Interviewer: The target is a FLYWCH domain containing protein from Trichuris.

Its sequence is: MAHSMSERNREKFFHNGYMYTFDKFDYSKTIKFWRCDKRYALGCKARIHTSIVTNEVINQVNDHSHNGDPAKIEVAAFRANVKRRAAETQNTPAEIIKEACECISPEVKRQLPNSDALKKIIKRKRASMQSPQK

The starting minibinder is: SLLEEMSEEELRELLGFFREWVRAGGDLESFDRIYRRMPREIRERFSAARIYNYWASYEDDVEEMVREEIRRKRRQQ

Here is the predicted structure of the unmutated complex.
Amino acid sequence: MAHSMSERNREKFFHNGYMYTFDKFDYSKTIKFWRCDKRYALGCKARIHTSIVTNEVINQVNDHSHNGDPAKIEVAAFRANVKRRAAETQNTPAEIIKEACECISPEVKRQLPNSDALKKIIKRKRASMQSPQK
Amino acid sequence: SLLEEMSEEELRELLGFFREWVRAGGDLESFDRIYRRMPREIRERFSAARIYNYWASYEDDVEEMVREEIRRKRRQQ
Repeated sequence: MAHSMSERNREKFFHNGYMYTFDKFDYSKTIKFWRCDKRYALGCKARIHTSIVTNEVINQVNDHSHNGDPAKIEVAAFRANVKRRAAETQNTPAEIIKEACECISPEVKRQLPNSDALKKIIKRKRASMQSPQK
Repeated sequence: SLLEEMSEEELRELLGFFREWVRAGGDLESFDRIYRRMPREIRERFSAARIYNYWASYEDDVEEMVREEIRRKRRQQ
């Protein structure tokens, strides 16, 4: 994405229950360095490094000084469940969402993407299985 | 690690380098400019990329980490 990066447009990365914001590239500009989004609010020193080519995490620096957001962890698990069911069943998006919501707390439900966003996630997952780029 | 490989004298040079670089704004352009003024012996053993990437990994913790390593080396004598 070739556009100006501002504070409002700072790139984010979610990994293992924690949210990170983009900090800078490494010296050779082949690795992205990220800092925990709780650095300023909580003093968290955790950082990760990702490959620009693969987008995979290649290093973790420091432990988090706080737990991951329990609701965000459960939301991530919910999204994974929805994607799995999209891949494994022929159920409609509405059926998948309804069944997945039966097993989660009201607090987690309040943090979920809305119904339309969840349906798009299901549709994108199914589309990717039909025509993989690679 | 980088710090474990450096002598006490090299760590003191590194500490001064990071302080100067932070005062200059902490950007890559100023990094290269200030790094070129480091003693040749250090530049030959420790590349700009290695030092930069080390600092970028630990940021504002680096100064205390260098001081602690200096203290550790003194205790091992």

Designer: Every structure here, and every gain, loss or lack of change in binding, is a computed estimate rather than a measurement.

Interviewer: The first design changes the binder's D to L at position 32 and D to N at position 61. D32 hydrogen-bonds to target Y27, and D61 forms a salt bridge with target K45. What happens?

Designer: It is predicted to bind far worse, with no reliable placement on the target. Each substitution removes a negative charge that had a polar partner, but their effects can't be separated. The starting sequence remains the baseline.

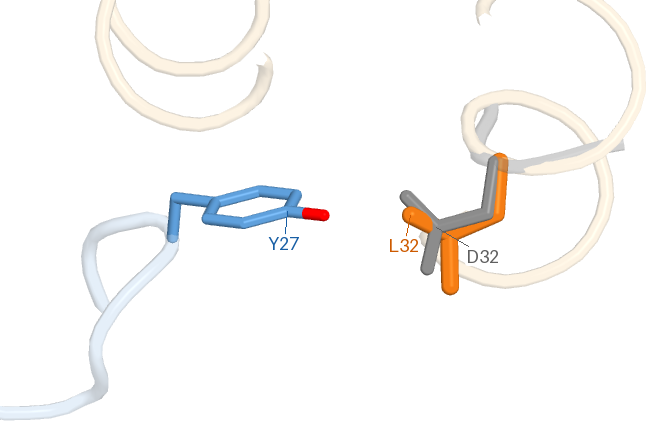
D to L at position 32, overlaid on the baseline pose near Y27, with the old side chain gray, the new one orange and target residues blue. Each close-up shows one of several predicted models, with close polar atoms joined by dashes; the description keeps to bonds found in a majority of the models.

Interviewer: What about A to F at position 56 and S to Q at position 57? A56 rests against target F33, while S57 hydrogen-bonds to target H49 and, through the backbone, R47.

Designer: The modelled interaction gets much weaker, and the binding position becomes uncertain. Both small residues lie against the target's strands, so larger ones may not fit.

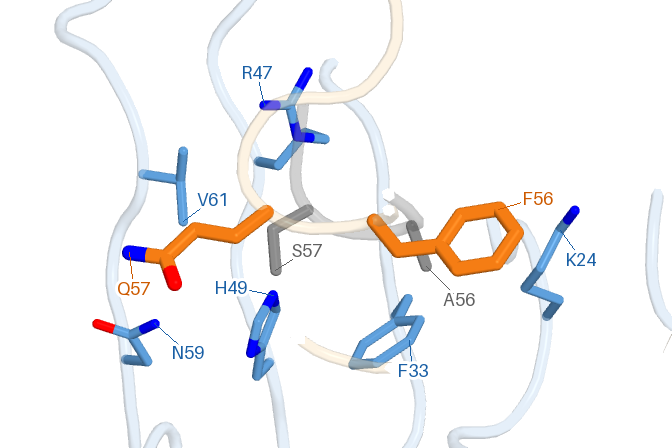
A to F at position 56 and S to Q at position 57, near target F33, R47 and H49.

Interviewer: Next are A to Y at position 49 and Y to Q at position 58. A49 touches target Y27. Y58 lies against target V61 and has a backbone hydrogen bond to R47.

Designer: That is predicted to weaken binding. The new Y49 reaches target Y27 and S28, but Q58 only grazes R47 and V61, and binder S57 loses its bond to H49. Glutamine probably covers the valine less well than a ring.

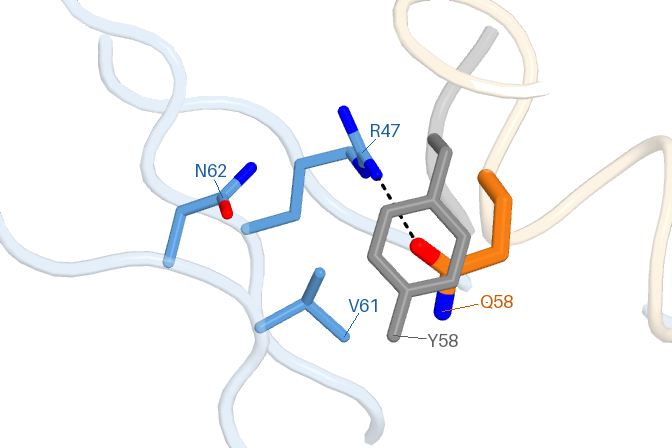
Y to Q at position 58, with target R47, V61 and N62.

Interviewer: And L to A at position 11, which has no lasting target contact, with A to P at position 49, beside target Y27?

Designer: Predicted binding is about the same, so the baseline stands. A11 stays out of the interface, and P49 keeps the Y27 contact. Proline often disrupts helices, but seems tolerated this near the start of one.

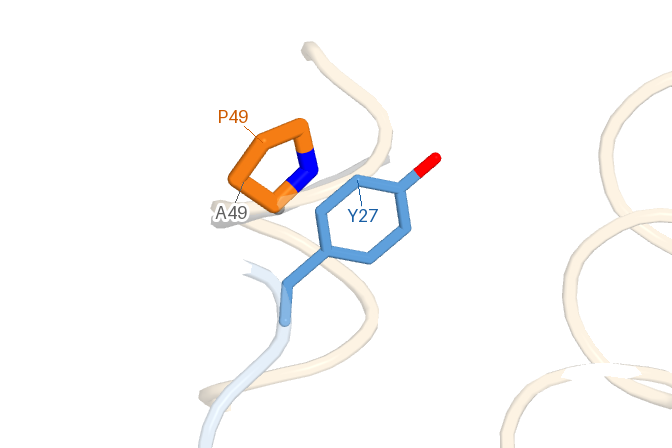
A to P at position 49, beside target Y27.

Interviewer: Suppose we take A to E at position 49, against target Y27, and S to M at position 57, which bonds to target R47 and H49.

Designer: The pair is computed to be highly unfavorable, and no dependable complex emerges. A long side chain at 57 may crowd the strands, though the charge next to Y27 could also be responsible.

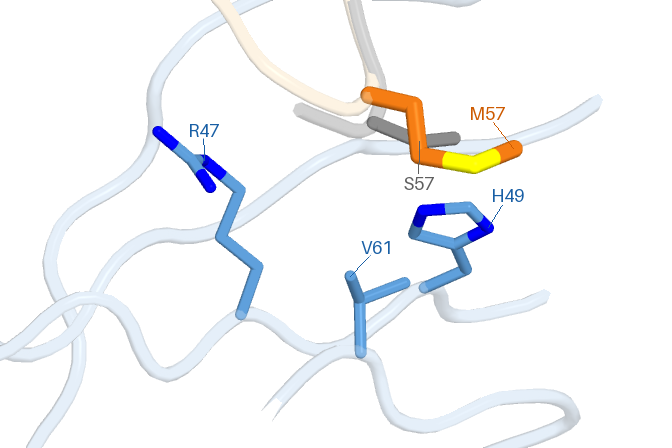
S to M at position 57, with target R47, H49 and V61.

Interviewer: D to L at position 32 returns, now with N to D at position 53. D32 bonds to target Y27, while N53 bonds to that residue's backbone and touches target F33.

Designer: The modelled interaction is essentially unchanged, and neither is kept. L32 only brushes Y27. D53 retains the backbone bond, although it sits against the like charge of target D26. Evidently the hydrogen bond from 32 is dispensable in this setting.

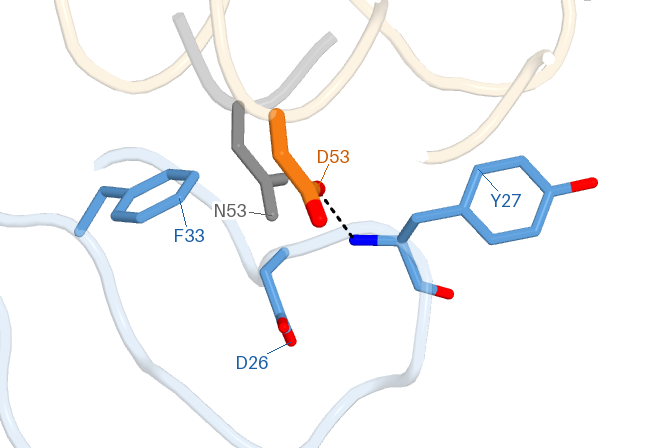
N to D at position 53, with target D26, Y27 and F33.

Interviewer: How about A to M at position 49, next to target Y27, and S to T at position 57, the partner of target R47 and H49?

Designer: They are computed to be neutral, and the baseline stays. M49 still meets Y27. T57 preserves serine's hydrogen bonds and adds contact with target H49 and V61. Threonine is probably compact enough to fit, and methionine at 49 appears to find room.

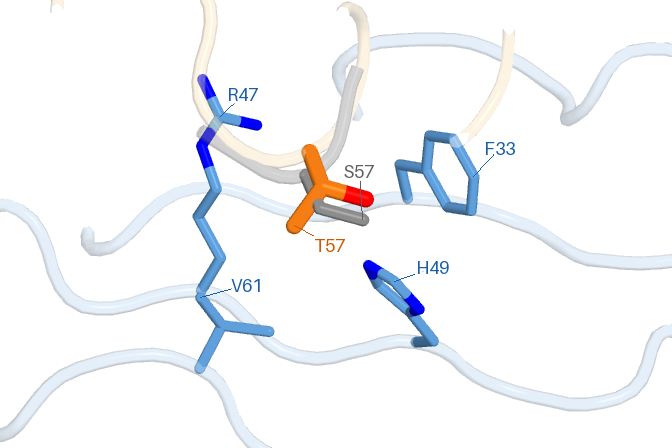
S to T at position 57, with target F33, R47, H49 and V61.

Interviewer: Now L to W at position 28 and W to D at position 55. L28 lies against target Y27, and W55 just skims target K24.

Designer: These are predicted to impair binding severely, leaving no trustworthy pose. Tryptophan may crowd Y27, or replacing a large aromatic with aspartate may destabilize the binder's helix.

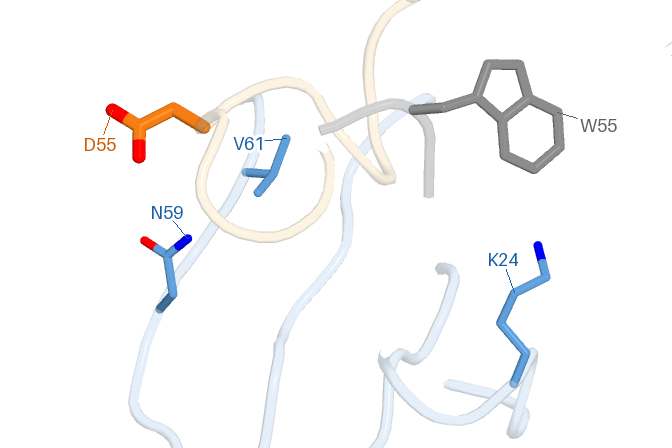
W to D at position 55, overlaid on the baseline pose near target K24, N59 and V61.

Interviewer: Then G to S at position 26, a loop residue with no regular target contact, and D to E at position 32, which touches and hydrogen-bonds to target Y27?

Designer: This design is predicted to bind better and becomes the baseline. E32 keeps the hydrogen bond, S26 lightly touches target K24, and binder A56 now meets K24 too. Serine may steady the loop, or glutamate's reach may suit the bond, but neither is isolated.

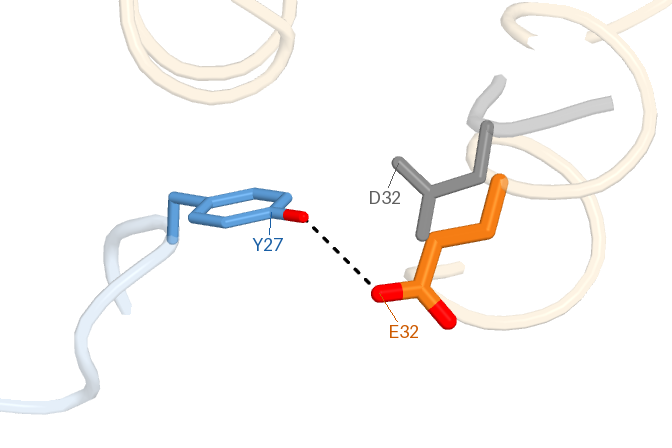
D to E at position 32, beside target Y27.

Interviewer: From there, consider Y to F at position 52 and D to E at position 60. Y52 lies against target D26 and Y27, and D60 pairs with target R39.

Designer: There is no real change in predicted binding, so neither carries forward. F52 makes the same contacts, suggesting that the ring matters more than the hydroxyl. E60 only loosely meets target R39, K45 and R47, with no evident cost.

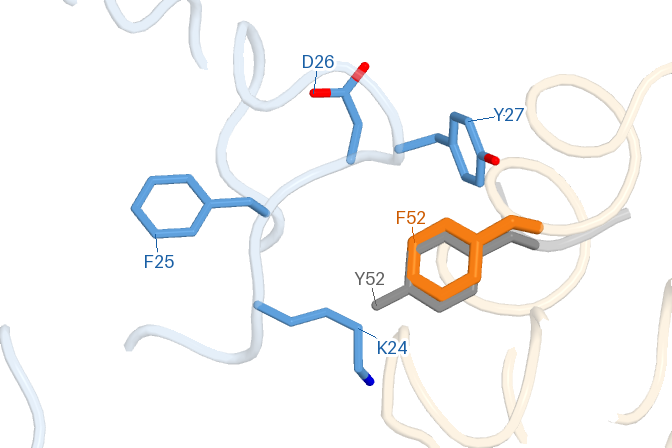
Y to F at position 52, with target K24, F25, D26 and Y27.

Interviewer: What of N to T at position 53 and E to I at position 59? N53 bonds to target Y27's backbone and touches F33. E59 forms salt bridges with target K24 and R35, close to the like-charged D23.

Designer: The modelled interaction gets weaker. Those polar links disappear, leaving T53 faintly touching F33 and I59 faintly touching target R47. These short, branched side chains seem to offer little in exchange.

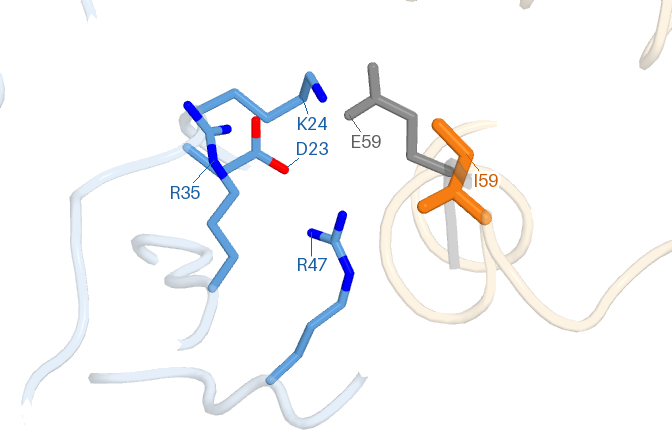
E to I at position 59, with target D23, K24, R35 and R47.

Interviewer: Next come E to D at position 13, outside the interface, and D to N at position 61. In this baseline, D61 has salt bridges to target K45 and R47 and a hydrogen bond to N62.

Designer: Together they are predicted to strengthen binding, giving a new baseline. N61 keeps only the N62 bond, D13 stays clear of the target, and binder S26 gains a backbone hydrogen bond to target K24. The contacts don't fully explain the gain. Since N61 also appeared in the first design, its effect may depend on the surrounding sequence.

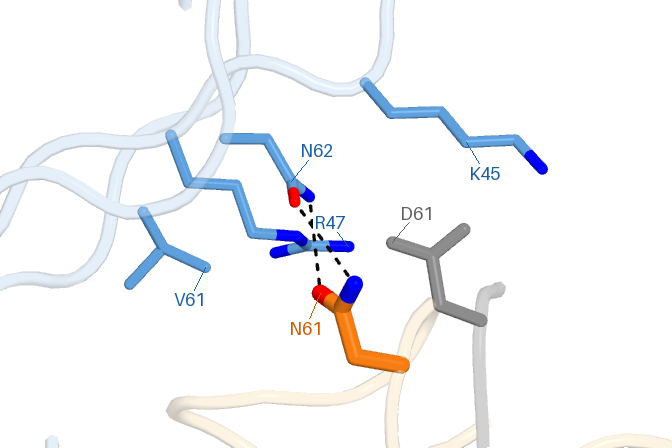
D to N at position 61, with target K45, R47, V61 and N62.

Interviewer: And Y to E at position 52, which covers target D26 and Y27, with A to G at position 56, against target F33?

Designer: It is predicted to bind much worse, without a well-defined pose. Glutamate replaces a ring with negative charge beside D26, while glycine removes a methyl group and tends to loosen helices. Either could account for it.

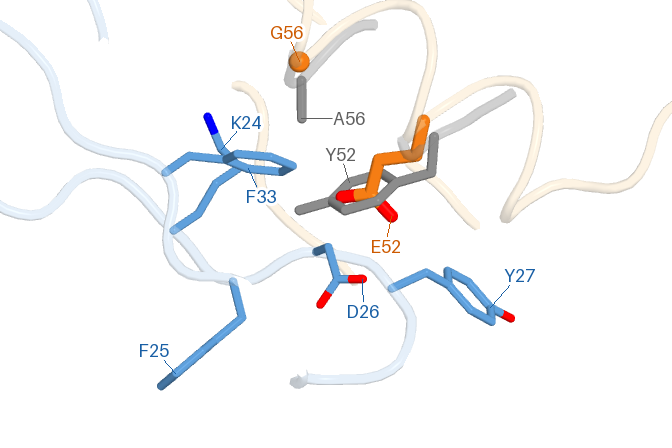
Y to E at position 52 and A to G at position 56, overlaid on the baseline pose near target D26, Y27 and F33.

Interviewer: Take L to W at position 28 with A to F at position 48. Both old residues touch target Y27.

Designer: That is computed to be strongly unfavorable, and the binder finds no convincing placement. The added rings may overfill the space that receives Y27. Both designs carrying W28 lose heavily, though each has another substitution.

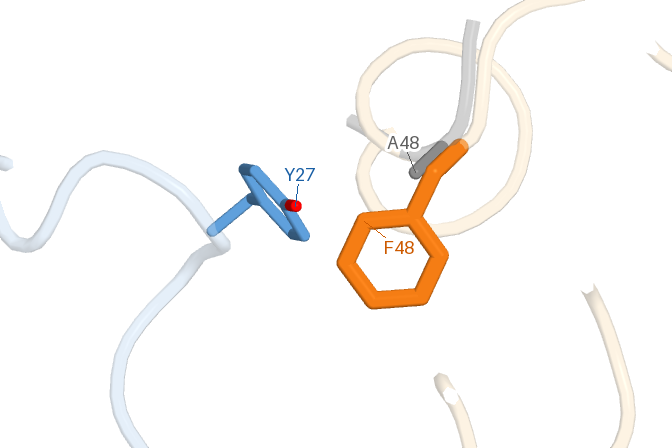
A to F at position 48, overlaid on the baseline pose beside target Y27.

Interviewer: What about A to Q at position 48, by target Y27, and D to E at position 60? D60 now pairs with target R39 and R47 and touches K45.

Designer: The modelled interaction gets far weaker. Yet Q48 still touches Y27 and E60 keeps the salt bridges, so the contacts offer no explanation. E60 was tolerated earlier, which tentatively points to a polar group being unwelcome at 48.

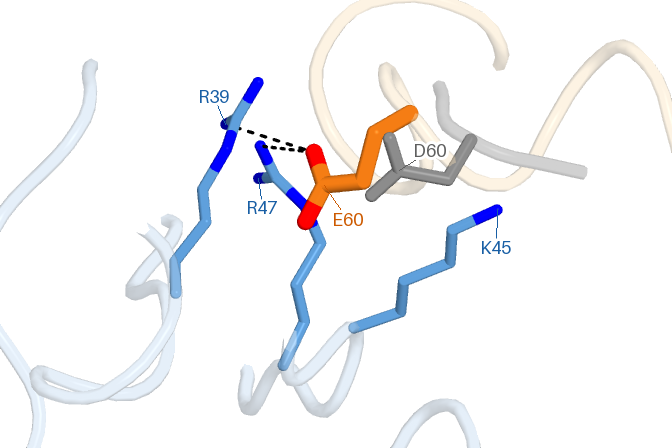
D to E at position 60, with target R39, K45 and R47.

Interviewer: Then A to L at position 48, again by target Y27, and Y to I at position 58, which rests on target V61?

Designer: Predicted binding holds level, and the baseline is retained. L48 and I58 keep those contacts, while binder S57 gains contact with target F33 and a backbone bond to H49. Position 48 can apparently take a moderate nonpolar side chain, and 58 need not be aromatic.

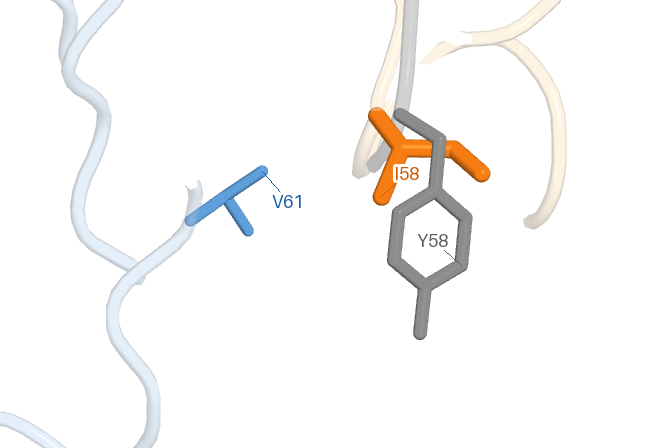
Y to I at position 58, against target V61.

Interviewer: Now S to A at position 57 and E to Y at position 59. Here S57 only grazes target F33, R47, H49 and V61. E59 pairs with target K24 and R47, still near D23.

Designer: The combination is predicted to improve binding, and it becomes the baseline. A57 nestles against F33 with a backbone hydrogen bond to H49, and Y59 lies against R47. Alanine probably allows a close approach. Tyrosine removes the like charge near D23 and, unlike isoleucine, offers arginine a broad ring. Either or both may contribute.

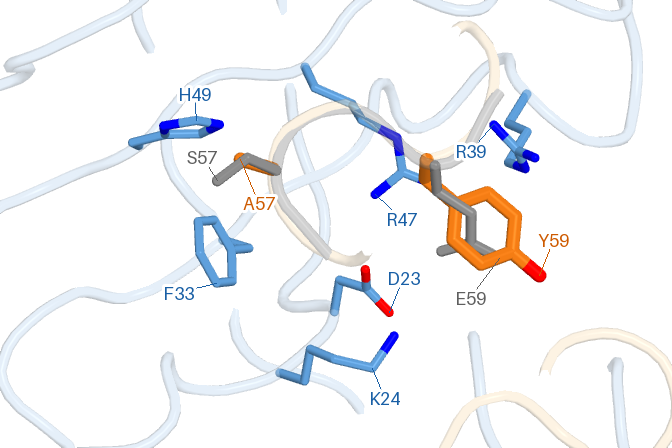
S to A at position 57 and E to Y at position 59, near target D23, F33, R47 and H49.

Interviewer: What happens with V to E at position 22, which has no sustained target contact, and Y to E at position 59, which sits against target R47?

Designer: They are predicted to weaken binding sharply, and the pose becomes unreliable. The ring against R47 is gone, but earlier baselines managed with E59, so I suspect the charge at 22 also disturbs the binder's fold.

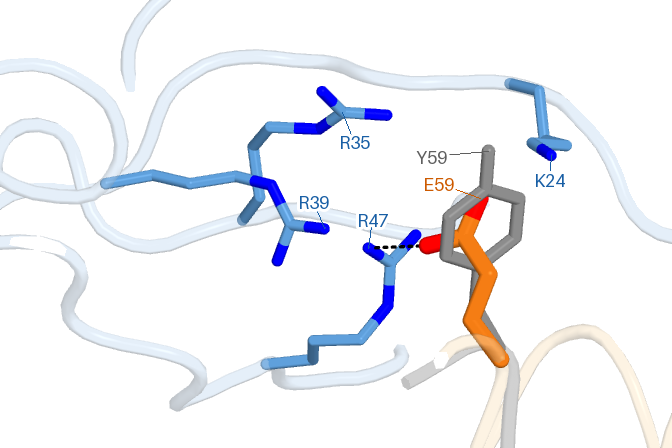
Y to E at position 59, with target K24, R35, R39 and R47.

Interviewer: And A to Y at position 49, touching target Y27, with Y to A at position 58, touching target V61?

Designer: This one is predicted to bind far worse. Y49 still meets Y27, but A58 leaves the interface and binder A57 loses its bond to target H49. Alongside the glutamine and isoleucine results, that suggests 58 needs nonpolar bulk, although Y49 is present in both weaker designs and may share the blame.

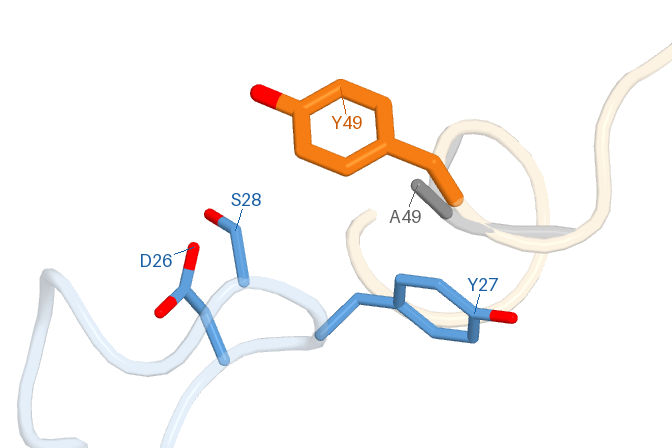
A to Y at position 49, with target D26, Y27 and S28.

Interviewer: Which design comes out best overall?

Designer: The current baseline, which carries D13, S26, E32, A57, Y59 and N61. It has a confidently modelled interface and is predicted to bind far better than the start.

Its sequence is: SLLEEMSEEELRDLLGFFREWVRAGSDLESFERIYRRMPREIRERFSAARIYNYWAAYYDNVEEMVREEIRRKRRQQ

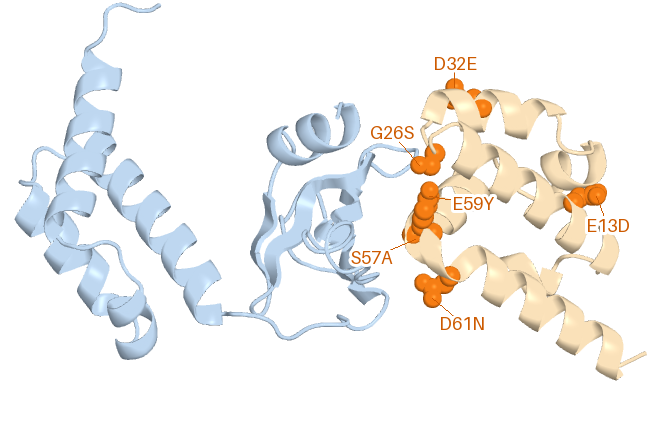
The final complex, with the target pale blue, the binder pale orange and side chains that differ from the start as orange spheres.

Interviewer: So what does this target want from a binder?

Designer: The predictions favor a snug, mostly nonpolar cradle for target Y27, built from binder L28, A48, A49 and an aromatic ring at 52. Binder E32 hydrogen-bonds to that tyrosine and N53 to its backbone, while S26 makes a backbone bond to target K24.

Along the target's strands, they favor small binder residues at 56 and 57 against F33, a sizeable hydrophobic one at 58 over V61, and tyrosine at 59 against R47. Binder D60 supplies negative charge for target R39 and R47, while a neutral N61 suffices for bonding to target N62.

With the caution that substitutions came in pairs, the predictions argue against large rings at binder positions 28, 48, 49 and 56, glutamine at 48, long side chains at 57, small or polar ones at 58, and acidic residues at 22, 49, 52 or 55. Close fit appears to matter more here than pairing every positive charge on the target.